Client: The target is an anti-sigma factor antagonist: MSLTVHTEQRGDVVVVSVAGELDMATAPQLQDQITDLLDKGRNRLVFDLAEVSFCDSTGLSVFVRAKNSCDEAGGVVRLAAPQRGVLRILEVSGLVEVLHTYPTVEQAVAGDPTPASS
My starting nanobody, numbered sequentially, is: EVQLVESGGGLVQPGGSLTLSCAASGFTYRIILMAWYRQAPGKKRELVAGILADGTRFYMDSVKGRFTISRDNAKNSVYLQMNSLRAEDTAVYYCAAGTGGPGYDKYWGQGTLVTVSS

Predicted structure:
């Protein structure tokens, strides 16, 4: 199995575009890219998941660790465009409540639309 | 025969501590995460904390620094240490488990009541 990871600076965020399957065999490749970004002081990350066809708990751990590290550094992690299967595991795990997830990369890069006022 | 059995709830004064326990049994698929949720009267059930199979933890912002989730793989159990309790923490606490089998199923316990009151 293979995983492709590309990064692109978009304003004050880095868009990390991931393609393929995230599992025990491939997750280290993404983790290495994230570590490199953090080492360079890039702590505002958008993960573009449009081409991620599969994600298991090892893949989820990569995103949770990235969020924890970026939050500690005063940054942010956002997820964008997950396919239905990946969105389901994010929902089952409860991670949709702690990882800000957006339908499109453009929305994730723009960031935080204000939640509906009560 | 899947079971999640919570225990440890009770009445506690503000500033106090409680430890909740959840024992899992009867699972045929690997548990990829365990989590605690809570539901206060008149409110939606909400995530409190979760722990992934590799030990990676995540927390709701409102409980960070006060609550700690931990796991004992030998006992197939998860714990929630709750410190510095506040009235707003009053809720029924539910244990949840997600599995990595076909369909990504989520299972719920019956809940244990935590009341924080003077």
């Amino acid at each position: 199995m293979s995983l492709t990871v590309h990064t692109e600076q978009r304003g004050d965020v880095v868009v990390v575009s991931v393609a393929g399957e995230l599992d025990m065999a491939t997750a280290p490749q993404l983790q290495d890219q994230i570590t490199d970004l953090l080492d360079k002081g890039r702590n505002r990350l958008v993960f573009d998941l449009a081409e991620v066809s599969f994600c298991d708990s090892t893949g989820l751990s990569v995103f949770v660790r990235a969020k924890n590290s970026c939050d500690e550094a005063g940054g942010v992690v956002r997820l964008a465009a997950p396919q239905r299967g990946v969105l389901r595991i994010l929902e089952v795990s409860g991670l949709v409540e702690v990882l800000h997830t957006y339908p499109t990369v453009e929305q994730a890069v723009a960031g935080d639309p204000t939640p509906a006022s009560s | 025969e899947v079971q999640l059995v919570e225990s440890g709830g009770g009445l506690v004064q503000p500033g106090g501590s409680l430890t909740l326990s959840c024992a899992a049994s009867g699972f045929t698929y690997r548990i990829i995460l365990m989590a605690w949720y809570r539901q206060a009267p008149g409110k939606k059930r909400e995530l409190v904390a979760g722990i992934l199979a590799d030990g990676t933890r995540f927390y709701m912002d409102s409980v960070k620094g006060r609550f700690t989730i931990s796991r004992d793989n030998a006992k197939n159990s998860v714990y929630l240490q709750m410190n510095s309790l506040r009235a707003e923490d009053t809720a029924v606490y539910y244990c949840a488990a997600g599995t990595g089998g076909p369909g990504y199923d989520k299972y719920w316990g019956q809940g244990t009541l935590v009341t924080v009151s003077s």

Consultant: Every structure and binding outcome here is computed from a model, not measured.

Client: Do glycine in place of binder Leu52 and glutamine in place of Asp54, both in CDR2, weaken or strengthen the association?

Consultant: Leu52 rests on target Leu60, Ser61 and Val64, while Asp54 hydrogen-bonds to target Ser61 and salt-bridges Arg65. The mutant greatly weakens predicted binding. No reliable pose emerges, plausibly because hydrophobic packing and charge pairing disappear together.

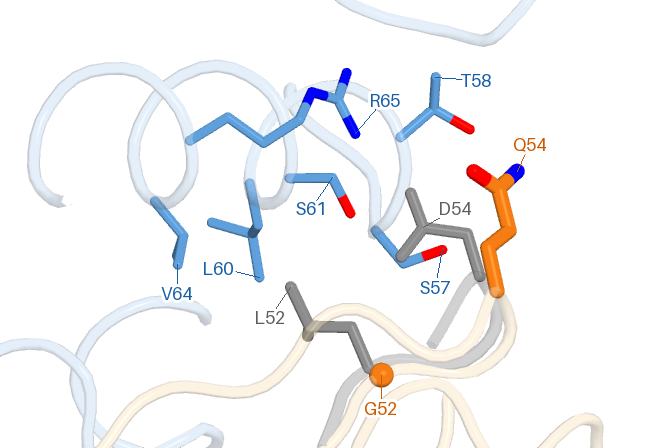
Gly52 and Gln54 are overlaid on the earlier pose near target Leu60, Ser61 and Arg65, with old side chains gray, new orange and target residues blue. In every panel, a dashed line is a polar contact in that particular model; a bond that most other predictions lack is treated as absent in the text.

Client: Does binding survive tyrosine in place of Ile32, tryptophan in place of Leu52 and isoleucine in place of Gly98 intact?

Consultant: CDR1's Ile32 touches target Ser57 and Ile89, Leu52 covers the Leu60 patch, and CDR3's Gly98 grazes target Val92. Yes, predicted binding is about the same. Tyr32 keeps only Ser57, Ile98 meets target Ser93, and Trp52 adds target Leu95 and hydrogen bonds to Ser57. Gains and losses may cancel.

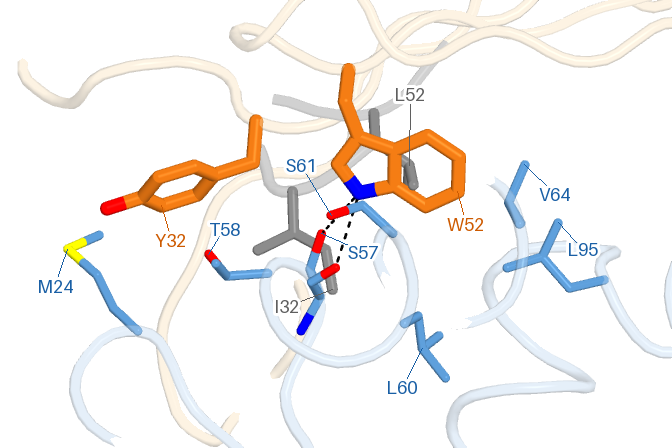
Trp52 and Tyr32 appear with target Ser57, Leu60 and Leu95.

Client: Do aspartates in place of Ala53 and Gly100 impair binding?

Consultant: CDR2's Ala53 only brushes target Ser57, and CDR3's Gly100 has no stable contact. No, predicted binding improves, making this the best design so far. Asp53 hydrogen-bonds to Ser57, and framework Leu47 gains contacts with target Gly94 and Glu97, though Ile32 leaves target Ile89. Asp100 finds no partner, so Asp53 is the likelier contributor, but both carry forward.

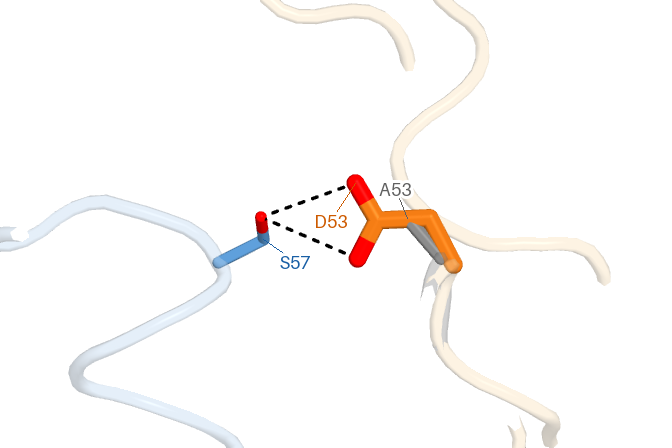
Aspartate in place of Ala53 appears with target Ser57.

Client: I only have budget for mutants that improve binding. Does tyrosine in place of Asp53, with valine in place of Phe58, qualify?

Consultant: Asp53 bonds to target Ser57, and CDR2's Phe58 lies against target Val64 and Leu95. It doesn't; predicted binding drops sharply. Tyr53 loses steady contact, and Val58 reaches only target Val98, probably being too small to replace the ring.

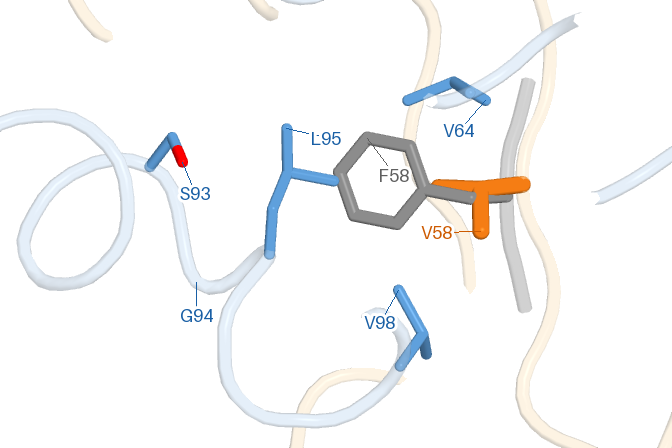
Valine in place of Phe58 appears with target Val64, Leu95 and Val98.

Client: Could you advise whether asparagines in place of Leu52 and Phe58 weaken or strengthen the grip?

Consultant: Leu52 now covers target Leu60 and Ser61, and Phe58 covers Val64 and Leu95. They weaken the modelled grip severely. There is no dependable pose, and polar amides likely suit this largely hydrophobic surface poorly.

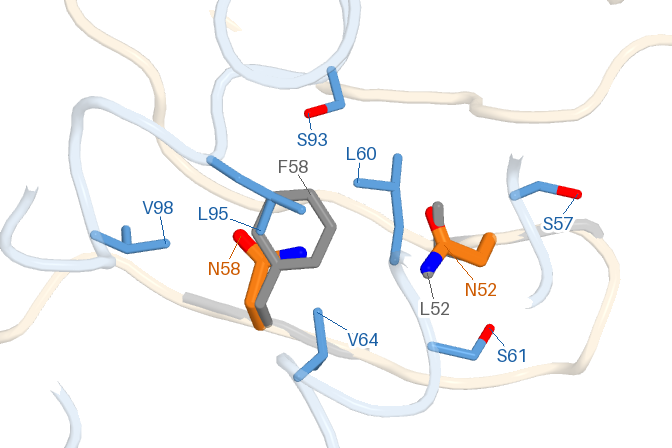
Asn52 and Asn58 are overlaid on the earlier pose near target Leu60, Val64 and Leu95.

Client: Does tryptophan in place of Phe58, with leucine in place of Tyr104, weaken or strengthen the association?

Consultant: Phe58 touches target Val64 and Leu95; CDR3's Tyr104 touches target Arg88 and Ile89. It weakens the predicted association. Trp58 adds target Ser93 and Val98, but Leu104 loses Ile89. That loss or tryptophan's bulk could be responsible.

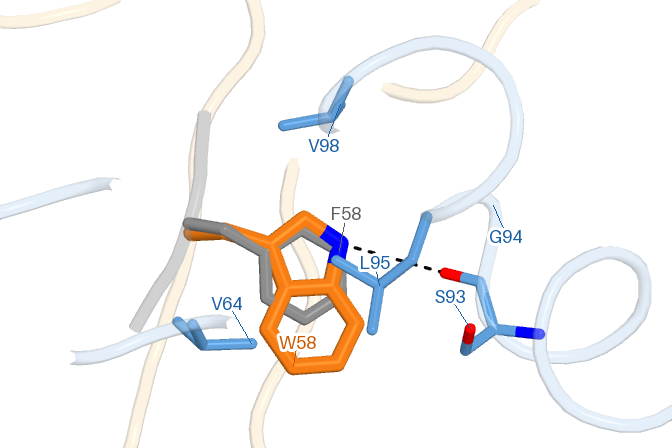
Tryptophan in place of Phe58 appears with target Val64, Ser93, Leu95 and Val98.

Client: Does binding survive glycine in place of Arg30, valine in place of Tyr59 and alanine in place of Gly103?

Consultant: Arg30 has no lasting contact, Tyr59 skims target Val98, and Gly103's backbone hydrogen-bonds to target Arg88. No, predicted binding weakens greatly. Gly30 and Val59 lack partners, Ala103 merely grazes Arg88, and Leu47 loses its bond to target Glu97. Altered loop shapes may contribute.

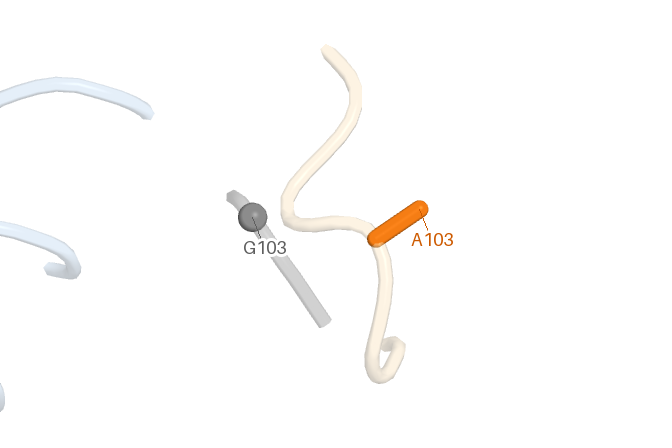
Alanine in place of Gly103 is shown with the old binder overlaid on the new pose.

Client: Do phenylalanine in place of Tyr29, serine in place of Gly101 and arginine in place of Pro102 impair binding?

Consultant: None of these CDR1 and CDR3 residues steadily touches the target. No; predicted binding is left intact. Their replacements also lack partners, which probably explains the tolerance.

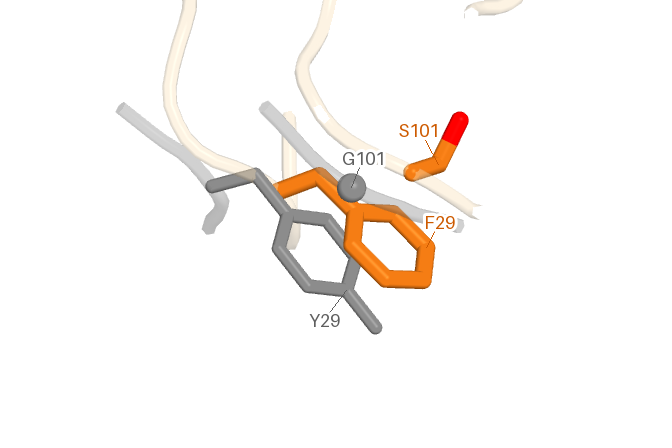
The swaps to Phe29 and Ser101 have no target residue close enough to draw.

Client: Does aspartate in place of Phe58, with isoleucine in place of Tyr104, qualify for my budget?

Consultant: The original rings cover target Val64 and Leu95, and Arg88 and Ile89, respectively. It doesn't; predicted binding falls steeply. No trustworthy pose remains, perhaps because burying a charge against hydrophobic residues is costly.

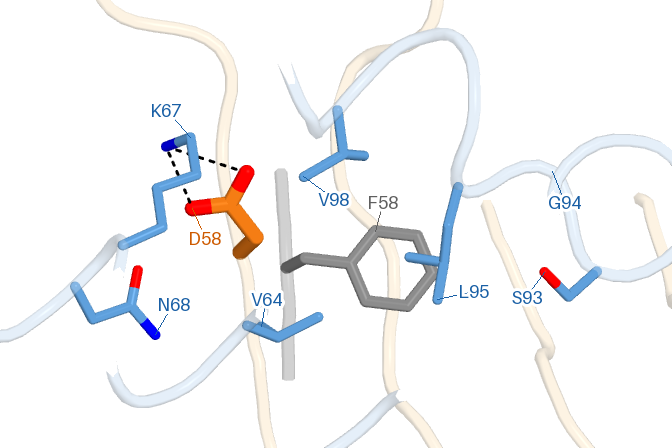
Aspartate in place of Phe58 appears with target Val64 and Leu95.

Client: Would tyrosines in place of Leu52 and Phe58 weaken or strengthen the grip?

Consultant: Leu52 sits on target Leu60 and Ser61, Phe58 on Val64 and Leu95. They greatly weaken the expected grip. The binder shifts: Tyr52 meets target Val64 and bonds to Ser93's backbone, Tyr58 touches only target Val98, and hydrogen bonds elsewhere break. The rings may compete for space.

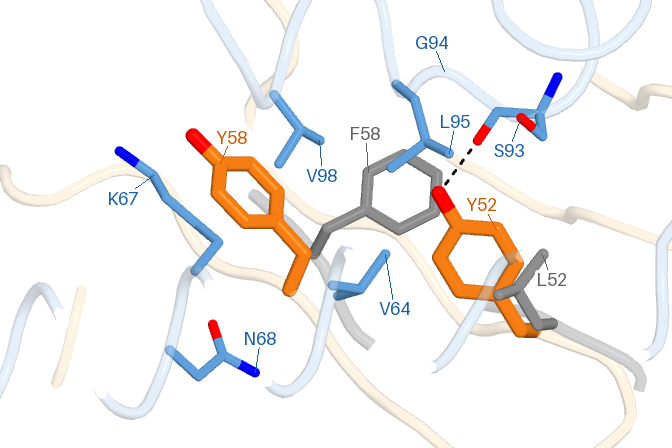
Tyr52 and Tyr58 appear with target Val64, Ser93 and Val98.

Client: Do asparagines in place of Asp54 and Phe58 weaken or strengthen the association?

Consultant: Asp54 engages target Ser61 and Arg65; Phe58 covers Val64 and Leu95. They weaken the computed association severely. No convincing pose is found, plausibly because both the charge and the ring are gone.

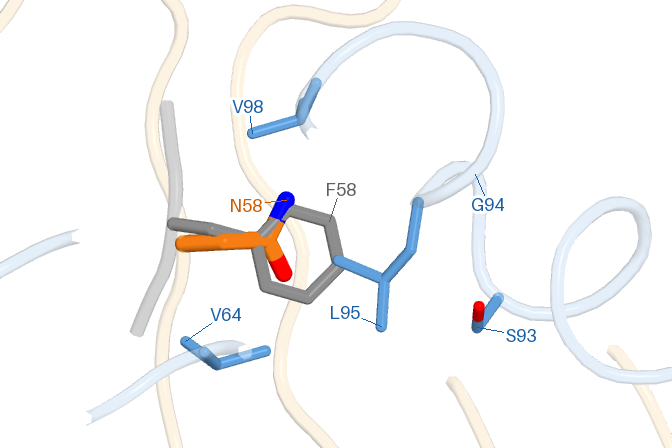
Asparagine in place of Phe58 appears with target Val64 and Leu95.

Client: Does binding survive valine in place of Leu52 and leucine in place of Arg57 intact?

Consultant: Leu52 contacts target Leu60 and Ser61, and binder Arg57's backbone bonds to target Asn68. No, predicted binding weakens. Leu57 preserves that bond, while Val52 touches only target Ser57, suggesting valine lacks the reach.

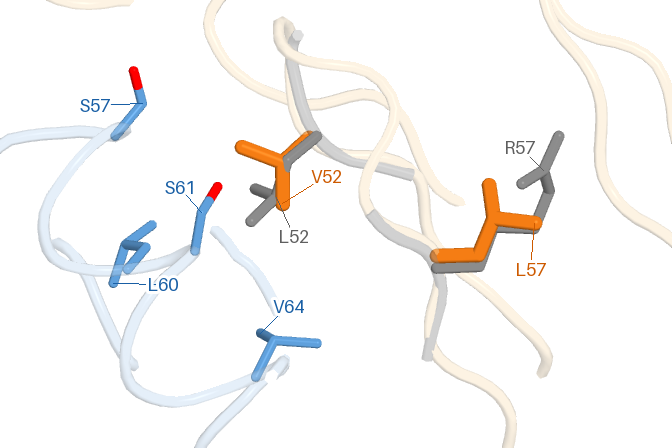
Val52 and Leu57 appear with target Ser57, Leu60 and Ser61.

Client: Do leucine in place of Thr56, tyrosine in place of Phe58 and serine in place of Gly103 impair binding?

Consultant: Thr56 touches target Val64, Phe58 touches Val64 and Leu95, and Gly103 bonds to Arg88. No, predicted binding improves, and all three swaps enter the best design so far. Leu56 adds target Ser61 and Arg65, and Ser103 keeps the backbone bond. Tyr58 retains its packing and hydrogen-bonds to target Ser93's backbone, so tyrosine seems to fit with Leu52 present. No single swap can be credited.

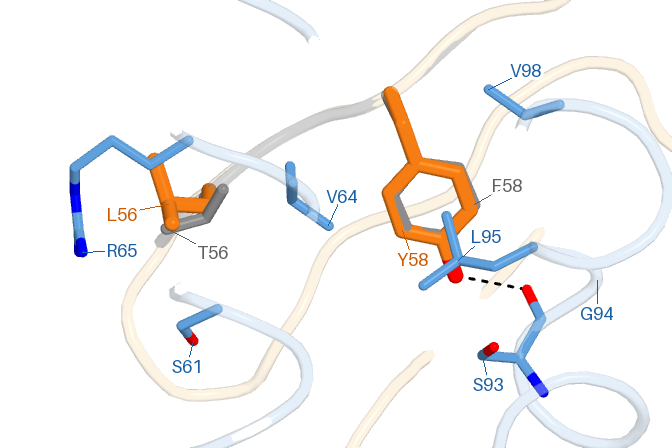
Tyr58 and Leu56 appear with target Val64, Arg65, Ser93 and Leu95.

Client: Does methionine in place of Leu52, with aspartate in place of Ser103, earn a share of my budget?

Consultant: Leu52 meets target Leu60 and Ser61; Ser103 bonds to Arg88. It doesn't; predicted binding goes down. Met52 trades target Ser61 for Ser57, and Asp103 keeps the backbone bond without adding a salt bridge. Flexible methionine may fit less snugly.

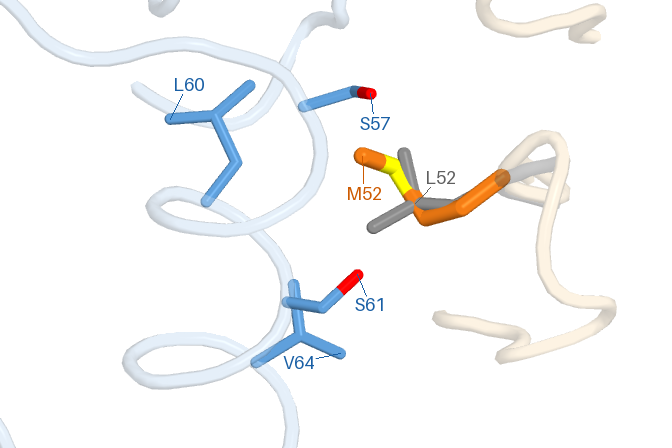
Methionine in place of Leu52 appears with target Ser57, Leu60 and Ser61.

Client: Could you advise whether serine in place of Asp54 and isoleucine in place of Leu56 weaken or strengthen the grip?

Consultant: Both originals contact target Ser61 and Arg65, and Leu56 also Val64. Neither; the modelled grip is essentially unchanged. Ser54 keeps the Ser61 bond without the salt bridge, and Ile56 touches only Val64, so the bridge appears dispensable here.

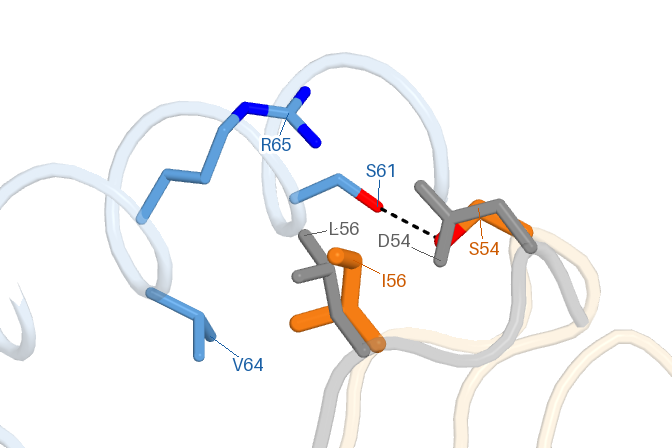
Ile56 and Ser54 appear with target Ser61, Val64 and Arg65.

Client: Do leucine in place of Tyr59 and phenylalanine in place of Gly98 weaken or strengthen the association?

Consultant: Tyr59 brushes target Val98, and Gly98 target Val92. They greatly weaken the predicted association. Leu59 loses contact, Phe98 presses on target Ile89, Val92 and Ser93, and Tyr58's hydrogen bond disappears. The new ring may crowd the interface, or Tyr59 may support CDR2.

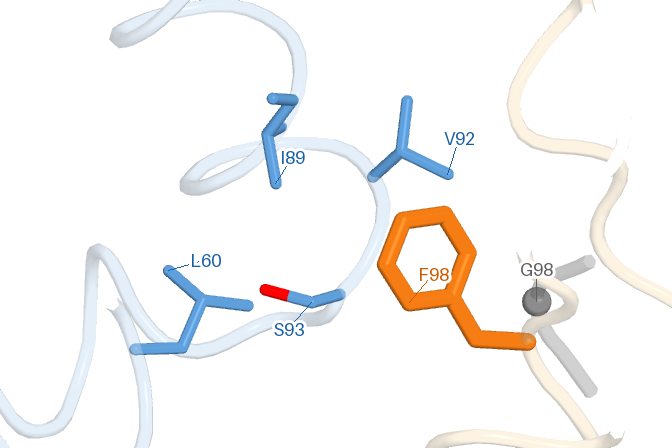
Phenylalanine in place of Gly98 appears with target Ile89, Val92 and Ser93.

Client: Does binding survive threonine in place of Leu56 and valine in place of Gly98 intact?

Consultant: Leu56 lies across target Ser61, Val64 and Arg65; Gly98 scarcely reaches Val92. Yes, and predicted binding improves, so both join the best design so far. Thr56 keeps Val64 and hydrogen-bonds to Ser61 and Arg65, while binder Val98 settles against target Val92. Polar pairing and modest added bulk may outweigh lost contacts, including Leu47's with target Glu97.

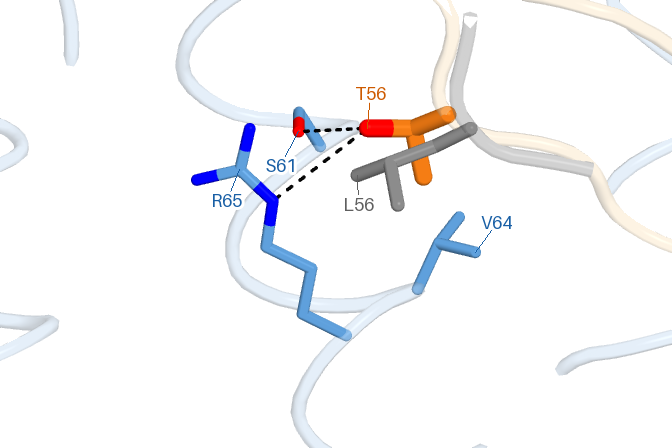
Threonine in place of Leu56 appears with target Ser61, Val64 and Arg65.

Client: Do valine in place of Thr56 and phenylalanine in place of Tyr58 impair binding?

Consultant: Besides packing, Thr56 bonds to target Ser61 and Arg65, and Tyr58 to Ser93. No; predicted binding holds about level. Those bonds vanish, but Val56 touches target Val64 and Arg65, and Phe58 keeps target Val64, Leu95 and Val98. Packing seems to matter more than these hydroxyls.

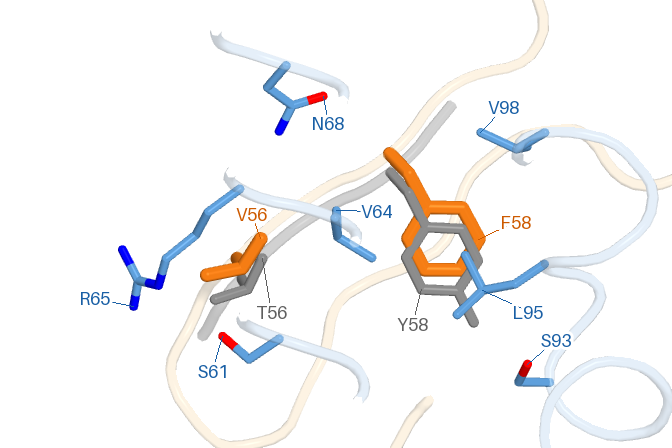
Phe58 and Val56 appear with target Val64, Arg65, Leu95 and Val98.

Client: Which design is best overall?

Consultant: The one carrying Asp53, Tyr58, Val98, Asp100 and Ser103, with a confidently modelled interface and far better predicted binding than the start: EVQLVESGGGLVQPGGSLTLSCAASGFTYRIILMAWYRQAPGKKRELVAGILDDGTRYYMDSVKGRFTISRDNAKNSVYLQMNSLRAEDTAVYYCAAVTDGPSYDKYWGQGTLVTVSS

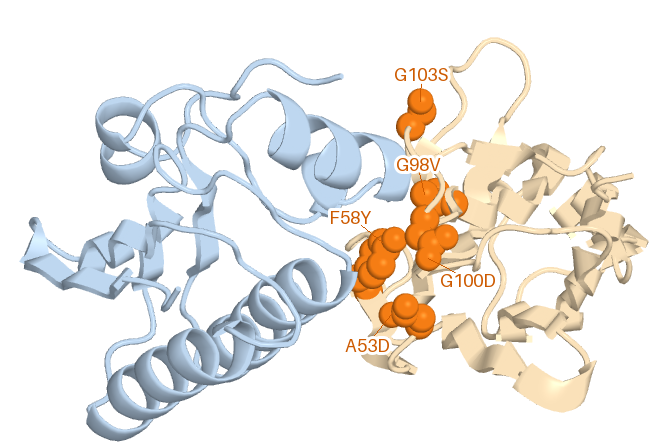
The whole complex shows the target pale blue, the binder pale orange and side chains differing from the start as orange spheres.

Client: What does this target want from a binder?

Consultant: The predictions favor hydrophobic CDR2 packing on target Leu60, Val64 and Leu95: leucine at binder position 52, with tryptophan tolerated in one combination, and phenylalanine or tyrosine at 58. Around that, they favor Asp53 facing target Ser57, a hydrogen-bonding side chain at 54 for target Ser61, and threonine or an aliphatic residue at 56. In CDR3, they favor valine at 98 against target Val92, a backbone bond from 103 to target Arg88, and Tyr104 on target Ile89.

They disfavor small or polar residues at 52, nonaromatic ones at 58, tyrosines at both together, and possibly phenylalanine at 98 or losing Tyr59. Because the swaps come in groups, each preference remains an inference.